# Reshaping an antibody interface with ribosomal protein bS20

The starting design is an antibody Fv that sits against a mostly helical surface of bS20, a protein of the bacterial small ribosomal subunit. All structures and binding outcomes described here come from computational prediction, not from measurement.

Target sequence: MAHSRSAKKRIETIRKRTERNKSAKSALKTAIRRFEEAVQGDDKEQAREKLQKALVSIDKGVSKGILHKNTAARRKSRLTKKFNIITG

Starting design: VH: EVQLVQSGAEVKKPGESLKISCKGSGYSFAKYPTGWVRQMPGKGLEWMGIINLGFRFIRYSPSFQGQVTISADKSITTAYLQWSSLKASDTAMYYCARYNPRSDDPDFDLWGQGTLVTVSS VL: DIVMTQTPLSSPVTLGQPASISCRSSQSDPGGDGDSDVSWLQQRPGQPPRLLIYEASNRLSGVPDRFSGSGAGTDFTLKISRVEAEDVGVYYCMQDYGRNPTFGGGTKVEIK

Predicted starting complex, target first:
Amino acid sequence: MAHSRSAKKRIETIRKRTERNKSAKSALKTAIRRFEEAVQGDDKEQAREKLQKALVSIDKGVSKGILHKNTAARRKSRLTKKFNIITG
Amino acid sequence: EVQLVQSGAEVKKPGESLKISCKGSGYSFAKYPTGWVRQMPGKGLEWMGIINLGFRFIRYSPSFQGQVTISADKSITTAYLQWSSLKASDTAMYYCARYNPRSDDPDFDLWGQGTLVTVSS
Amino acid sequence: DIVMTQTPLSSPVTLGQPASISCRSSQSDPGGDGDSDVSWLQQRPGQPPRLLIYEASNRLSGVPDRFSGSGAGTDFTLKISRVEAEDVGVYYCMQDYGRNPTFGGGTKVEIK
Repeated sequence: MAHSRSAKKRIETIRKRTERNKSAKSALKTAIRRFEEAVQGDDKEQAREKLQKALVSIDKGVSKGILHKNTAARRKSRLTKKFNIITG
Repeated sequence: EVQLVQSGAEVKKPGESLKISCKGSGYSFAKYPTGWVRQMPGKGLEWMGIINLGFRFIRYSPSFQGQVTISADKSITTAYLQWSSLKASDTAMYYCARYNPRSDDPDFDLWGQGTLVTVSS
Repeated sequence: DIVMTQTPLSSPVTLGQPASISCRSSQSDPGGDGDSDVSWLQQRPGQPPRLLIYEASNRLSGVPDRFSGSGAGTDFTLKISRVEAEDVGVYYCMQDYGRNPTFGGGTKVEIK
């Protein structure tokens, strides 16, 4: 028998947070990779779309504690600069 | 090997046209924009502009807009810098540089050896 | 365009002694925090520019560890801890966070 309802609830809360953090890290890596592929392509609208998704994923990374806010600000600035280079 | 190889030195007279080249090798040329930099004798570096073949655009520094033409030929992985009518003040060394669009890499990670252009009467 | 003001114009140093080169930008890199898009280039006599430092402080692979970059906001510094004969040349700072890249005016490092 579990020790208490509080202990069971806390274990489930930790498990959900761990899965969200793992998912957020994977989503962030994927979003950045997809943007980097798009900036080496030829479809401006696709690159802009991938930029927005990467920027959102970075912000979510800060909210979930997987990125420091200063690191996130720097990464967003660099991705936006890269996009501006490719769009003219 | 990954490199940018520029065309040889040029000696020209005012009013002549000129097209110099920068050939990229060892990488996917269309995926990396190519930029141009001028260095007048005894002077510093000046940004001239950049061409992106994948997205089909050219951006010029304001000082060089209308003064030069930047172009490229994807099929022979070559970027060009061109004057329709050279002036003595165009006498300079010209460098090309590759722009790396990857977020974690240096921006201009590869430079050509330079092309000396001398314009004199 | 962002103006990069480089000092000194010339830095004569005795072999084995340090050199320090400053660069000030007219506008900071938004979101930069000590890793601004400021690079340092070395141009040895008769050679093309060579990247040494990017993002203010990151040394490119193969660059000796006597070269170090630092700075944040609008103030950036390149240091050579012990100048060697091969370090003679002109050093340029460059920003790549404005609409167009721009260069500092250059600092000539020479042996006295």

Numbering runs sequentially along each chain, without an antibody numbering scheme. Antibody residues are marked heavy or light, and all others belong to the target.

In CDR-H2, heavy F55 and F57 cover the target's loop around G41 and its C-terminal end. CDR-H3 reaches from E36 and Q40 across to R78 and K82, while acidic light-chain residues face the positive charges of R74, R78 and K81. Each variant is built on and compared with the best design so far, called the template.

## What does G to S at light position 98 do?

It ranks higher and becomes the template. Light G98, in CDR-L3, has no consistent contact with the target, and the serine only grazes I85. So little contact does not explain the gain, though a residue less flexible than glycine may help settle the loop.

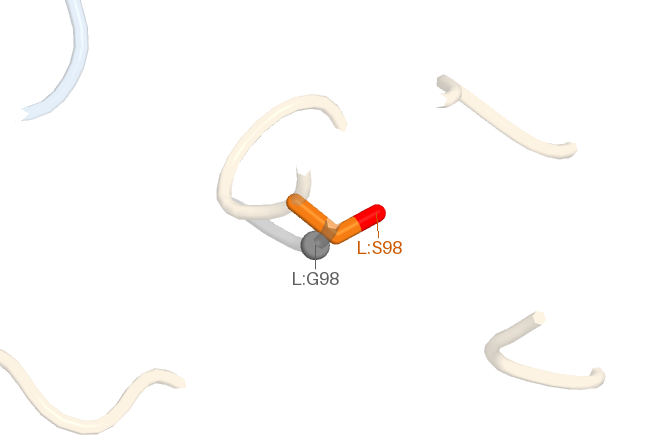
G to S at light position 98, with no target residue near enough to draw; close-ups show the old side chain in gray, the new in orange and target residues in blue. Throughout, dashed lines are the polar contacts of just the one model drawn; a bond that most other predictions lack is treated as absent in the text.

## How does R to L at heavy position 102 fare?

The ranking hardly moves, and the template stays. Heavy R102 in CDR-H3 forms a salt bridge with target E36, whereas leucine rests against E36 and Q40. The added packing may make up for the lost charge pair.

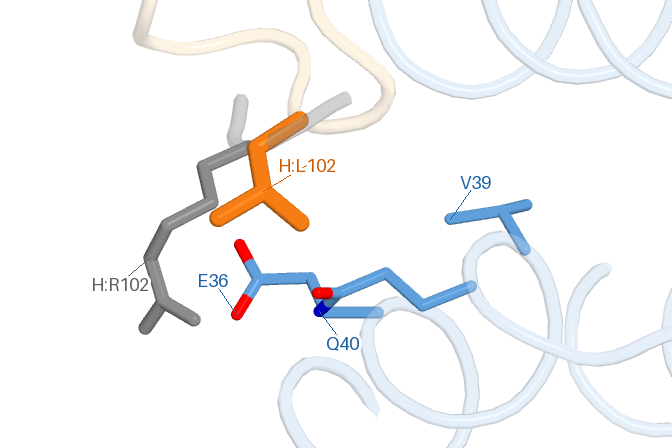
R to L at heavy position 102, with target E36, V39 and Q40.

## What happens with G to Y at heavy position 54?

This variant ranks far lower and is dropped. Heavy G54 in CDR-H2 lies just within reach of target G41 and D42. With tyrosine there, the complex has no reliable predicted arrangement, so new contacts cannot be read. A plausible reason is that the ring does not fit so near the target's loop, or that the antibody backbone needs glycine's flexibility.

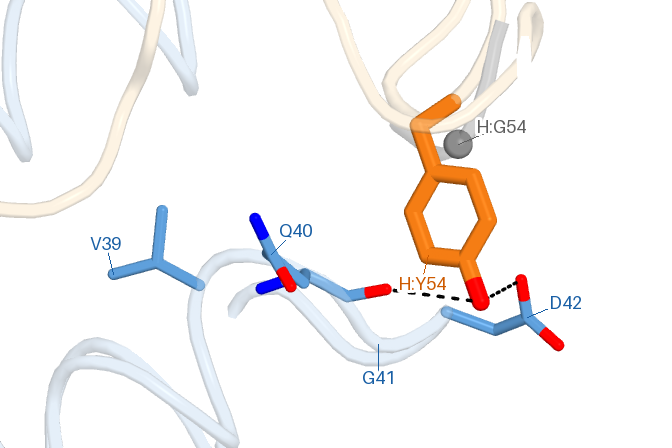
G to Y at heavy position 54, with target V39, Q40, G41 and D42.

## What about G to Y at heavy position 54 with R to M at heavy position 59?

The pair comes out far behind in the prediction, again without a trustworthy pose. In the template, heavy R59 hydrogen bonds to the backbone of target N84 and I85, which a methionine side chain cannot do. The tyrosine alone already causes a large drop, so the methionine's effect is unknown. Neither is kept.

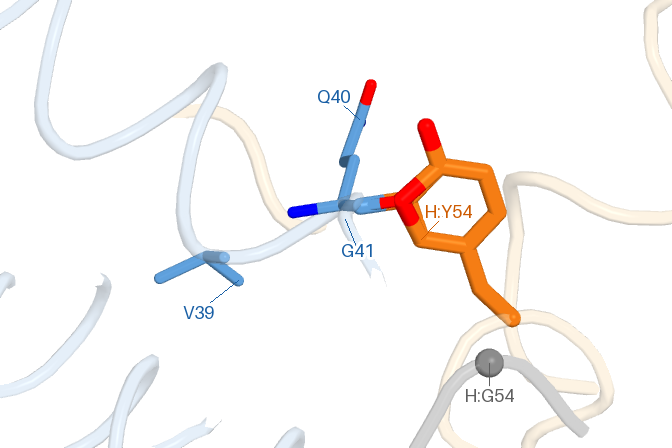
G to Y at heavy position 54, with target V39, Q40 and G41.

## What does Y to F at heavy position 99 change?

It is expected to reduce affinity, so the tyrosine stays. Heavy Y99 in CDR-H3 hydrogen bonds to target K82 and lies against I85 and I86. Phenylalanine, lacking the hydroxyl, retains only the I85 contact. The loss probably reflects both polar contact and packing, and a new salt bridge from light D35 to R78 does not offset it.

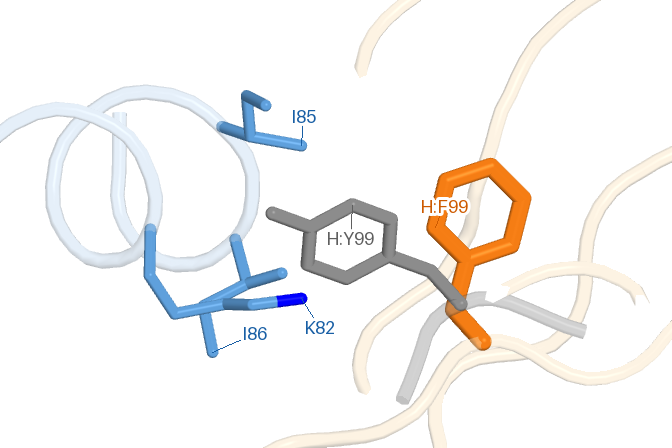
Y to F at heavy position 99, with target K82, I85 and I86.

## How do G to Y at light position 31 and R to K at light position 99 fare?

They rank level with the template and are not kept. Light G31 in CDR-L1 shares a backbone hydrogen bond with target R74. The tyrosine instead hydrogen bonds to N84, makes a backbone bond with S77, and lies along S77, T80 and K81. At light position 99, either residue only skims N84 and G88. More contact need not mean a higher rank.

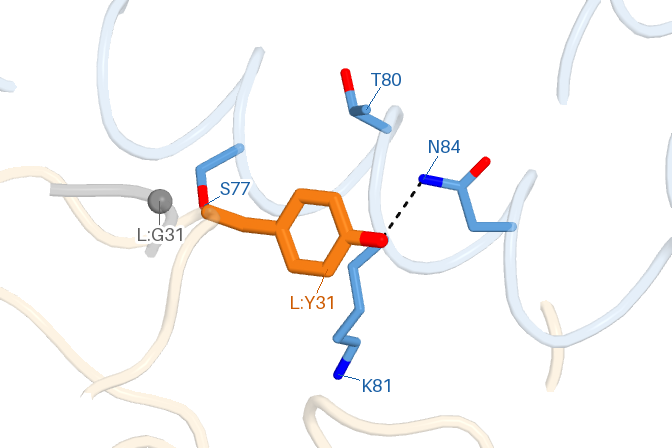
G to Y at light position 31, with the old binder laid onto the new pose beside target S77, T80, K81 and N84.

## What comes of P to F at heavy position 101 and Y to F at light position 97?

Predicted affinity is about the same, leaving the template in place. Heavy P101 rests on target Q40, and phenylalanine extends that contact to V39, K82, I85 and I86. Meanwhile, light F97 loses most of the tyrosine's contact with K81, and heavy N52, F55 and Y99 give up contacts at I86 or T87. The gains and losses may cancel.

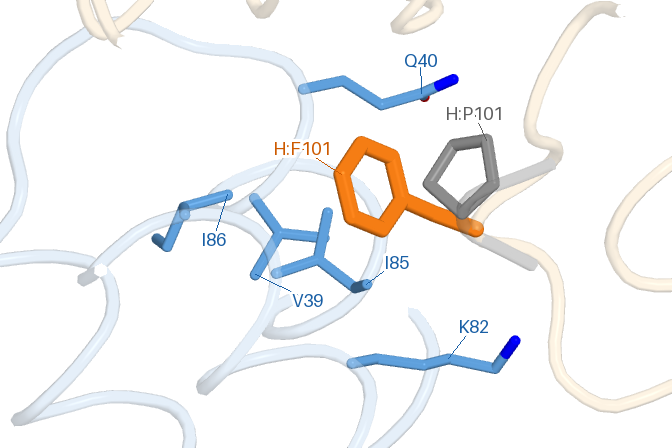
P to F at heavy position 101, with target V39, Q40, K82, I85 and I86.

## Where does D to W at light position 35 rank?

It ranks alongside the template and is not adopted. Light D35 in CDR-L1 makes a backbone hydrogen bond with target R74, while tryptophan lies against R74 and R78. Aromatic rings pair well with arginine side chains, which may make this an even trade.

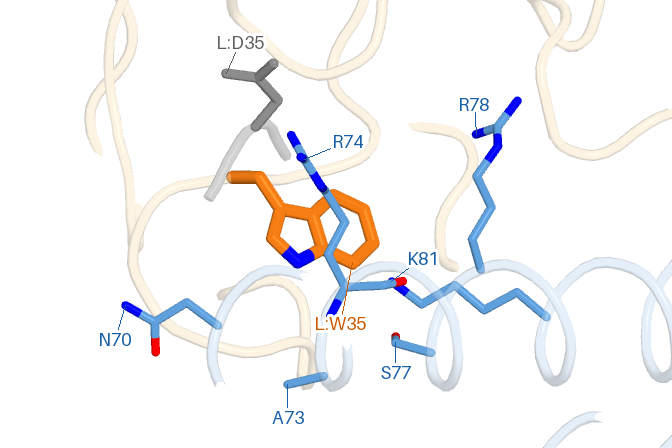
D to W at light position 35, with target residues including R74, S77, R78 and K81.

## What follows from D to G at heavy position 104 and S to N at light position 98?

The variant ranks lower and is set aside. Heavy position 104 has only marginal contact with target E36 before and after, and light position 98 shifts from grazing I85 to grazing N84. These contacts explain little. Heavy Y99 loses its hydrogen bond to K82, and glycine may loosen CDR-H3, but neither replacement can be singled out.

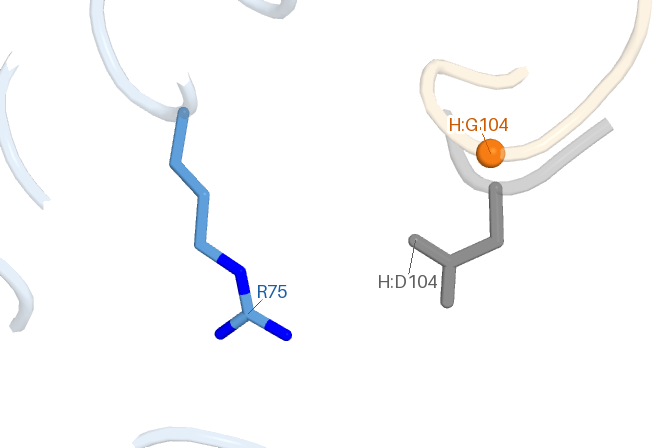
D to G at heavy position 104, with target R75.

## What is the effect of F to L at heavy position 57?

Leucine comes out behind in the prediction, so phenylalanine remains. Heavy F57 spans I86, T87 and G88 at the target's C-terminus, whereas leucine reaches only T87. The bond between heavy Y99 and K82 also disappears. A broad, flat ring seems to cover this end of the target better than a smaller, branched side chain.

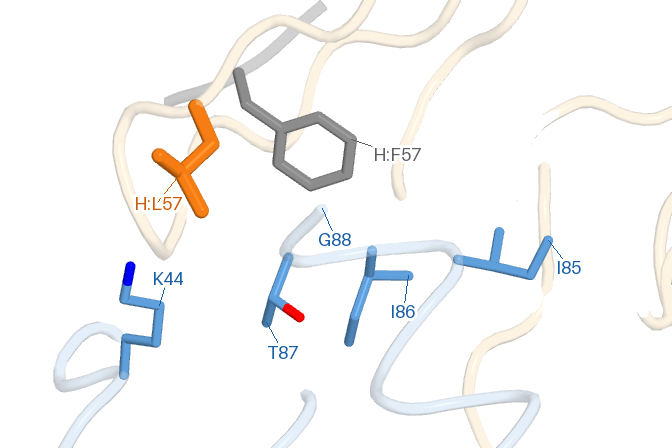
F to L at heavy position 57, with target K44 and I85 through G88.

## How do S to E at heavy position 103 and D to I at light position 96 compare?

There is no real change in rank, and the template holds. Heavy S103 hydrogen bonds to target E36. Glutamate gains a salt bridge with R75 and contact with L79, but puts its negative charge near E36, which may offset the benefit. Light position 96 stays at the fringe of K81 and I85.

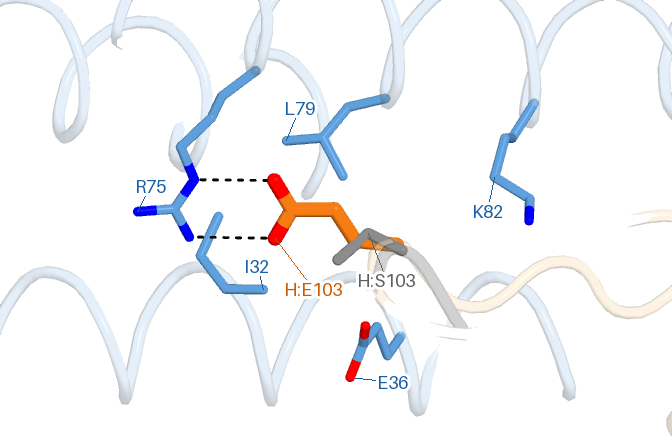
S to E at heavy position 103, with target I32, E36, R75, L79 and K82.

## What do E to W at light position 55 and Y to L at light position 97 do?

Together they leave expected affinity essentially unchanged, and neither is carried forward. Light E55 in CDR-L2 both leans on target R78 and forms a salt bridge with it, while tryptophan keeps only the packing. Light L97 largely lets go of K81. As at light position 35, a ring against arginine may be a fair substitute for a polar contact.

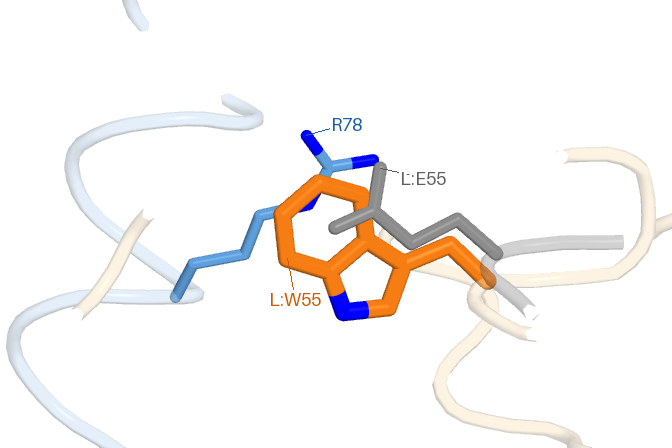
E to W at light position 55, with target R78.

## What happens with S to P at heavy position 103 and D to T at light position 96?

This variant comes out ahead in the prediction, and both replacements enter the template. Heavy P103 trades serine's hydrogen bonds to target E36 for packing against F35, E36 and L79, plus a backbone hydrogen bond with R78. Light T96, like the aspartate, only brushes K81 and I85.

Proline may suit this partly hydrophobic patch while stiffening CDR-H3, though its effect is not separated from the threonine's. Elsewhere, heavy K31, R59 and P101 gain contacts. Heavy Y99 loses its hydrogen bond to K82, so that bond is not essential to a higher rank.

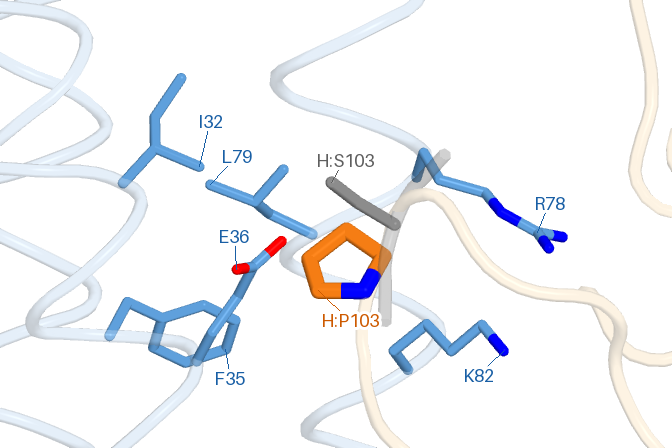
S to P at heavy position 103, with target residues including F35, E36, R78 and L79.

## Where do R to W at heavy position 102 and Y to D at light position 97 rank?

They rank lower than the new template and are discarded. Tryptophan preserves arginine's packing against target E36 and Q40 but loses its hydrogen bond to Q40, and neighboring heavy P101 loses contact with V39 and Q40. Light D97 adds a salt bridge with K81. Disruption around Q40 may outweigh that charge pair, though either replacement could be responsible.

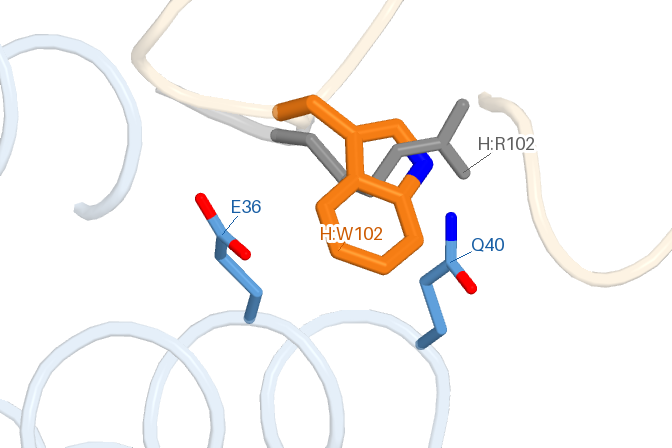
R to W at heavy position 102, with target E36 and Q40.

## What about Y to M at heavy position 32 with D to Q at light position 29?

The pair is expected to reduce affinity and is not kept. Heavy position 32 in CDR-H1 scarcely meets target Q40 with either residue. Light D29, however, sits against K81 in a salt bridge, and neutral glutamine finds no lasting contact. That loss is a plausible cause, even though heavy D107 and light D37 pick up bridges to K81. An effect of the methionine cannot be excluded.

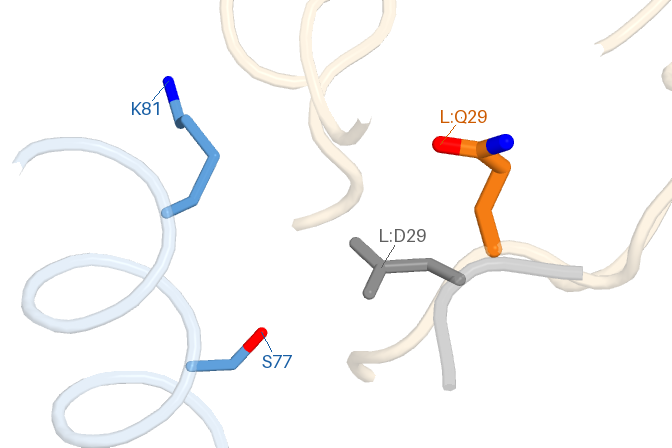
D to Q at light position 29, with target S77 and K81.

## What does I to L at heavy position 50 change?

The prediction is roughly a tie, so isoleucine stays. Both side chains sit in CDR-H2 at the edge of target I85, and a few polar contacts shift elsewhere. Their similar size and hydrophobicity probably make them interchangeable here.

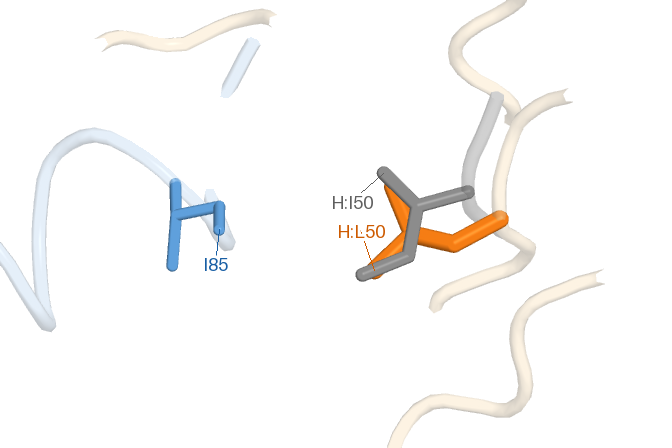
I to L at heavy position 50, with target I85.

## How do Y to I at heavy position 99 and D to Y at heavy position 107 fare?

They come out behind in the prediction, and the template is unchanged. Heavy Y99 lies against target K82, I85 and I86, while isoleucine hardly reaches I86. Heavy Y107 takes up packing against K82 and I85, but sacrifices the aspartate's salt bridges with R78 and K82. Relocating the ring apparently does not repay the lost charge pairing.

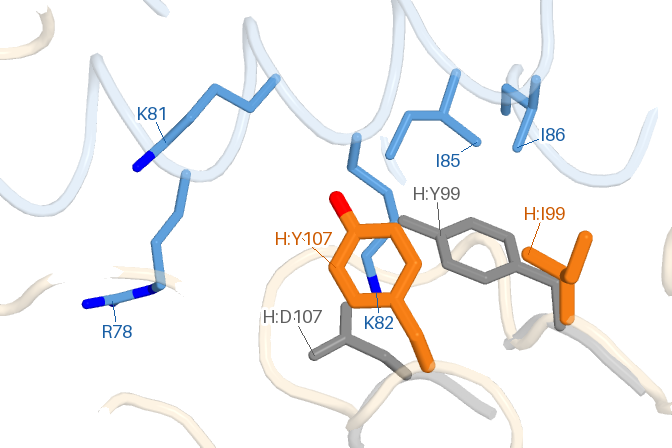
Y to I at heavy position 99 and D to Y at heavy position 107, with target R78, K81, K82, I85 and I86.

## What comes of D to E at light position 37 and Y to Q at light position 97?

The pair is expected to enhance affinity, and both are kept. Light E37 retains the aspartate's salt bridge with target R78 and, being one carbon longer, also rests against R78 and K81. Light Q97 has less contact with K81 than the tyrosine does.

Nearby, light D35 gains a salt bridge with K81 and light E55 with R74, although heavy R59 loses its bonds to the N84 and I85 backbone. The two replacements may jointly let the acidic light-chain loops fit the basic helix better.

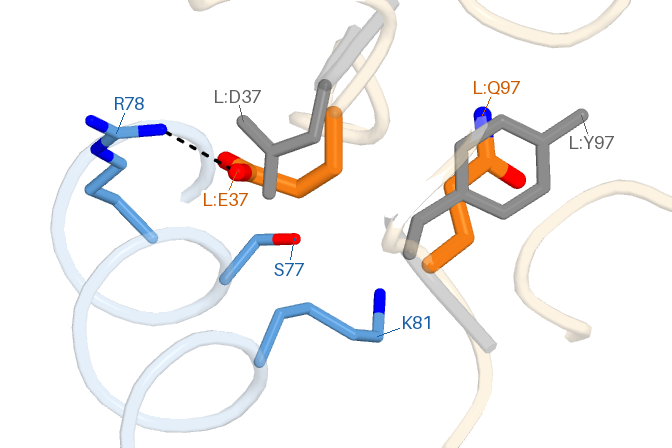
D to E at light position 37 and Y to Q at light position 97, with target S77, R78 and K81.

## The resulting design and what bS20 wants from a binder

That last variant is the best of the series, ranking far higher than the start with a confidently predicted interface. It carries S to P at heavy position 103 and, in the light chain, D to E at position 37, D to T at position 96, Y to Q at position 97 and G to S at position 98.

Final design: VH: EVQLVQSGAEVKKPGESLKISCKGSGYSFAKYPTGWVRQMPGKGLEWMGIINLGFRFIRYSPSFQGQVTISADKSITTAYLQWSSLKASDTAMYYCARYNPRPDDPDFDLWGQGTLVTVSS VL: DIVMTQTPLSSPVTLGQPASISCRSSQSDPGGDGDSEVSWLQQRPGQPPRLLIYEASNRLSGVPDRFSGSGAGTDFTLKISRVEAEDVGVYYCMQTQSRNPTFGGGTKVEIK

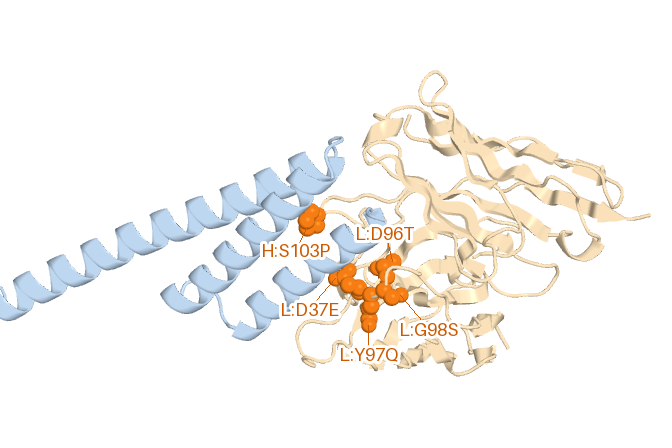
The whole final complex, with the target in pale blue, the binder in pale orange and side chains that differ from the start as orange spheres.

The predictions favor aromatic cover around target V39 and I85 through G88. Heavy F57 and Y99 each outrank a close substitute, and heavy F55 makes broad contact, though it is never varied. Against F35 and L79, the favored design places proline at heavy position 103, introduced together with light T96.

Along the basic stretch of R74, R78, K81 and K82, the predictions favor acidic partners, notably heavy D107, light D29 and light E37, although the evidence for each comes from paired replacements. Light positions 35 and 55 also tolerate tryptophan. In CDR-L3, serine is preferred to glycine at light position 98, and light position 97 need not be aromatic.

Above all, the predictions argue against tyrosine in place of heavy G54. They also disfavor trimming heavy F57 or Y99, and give no reward for bulk merely because it adds contacts. The favored binder stays small beside the G41 loop, lays rings over the target's C-terminal end and meets its basic helix with negative charge.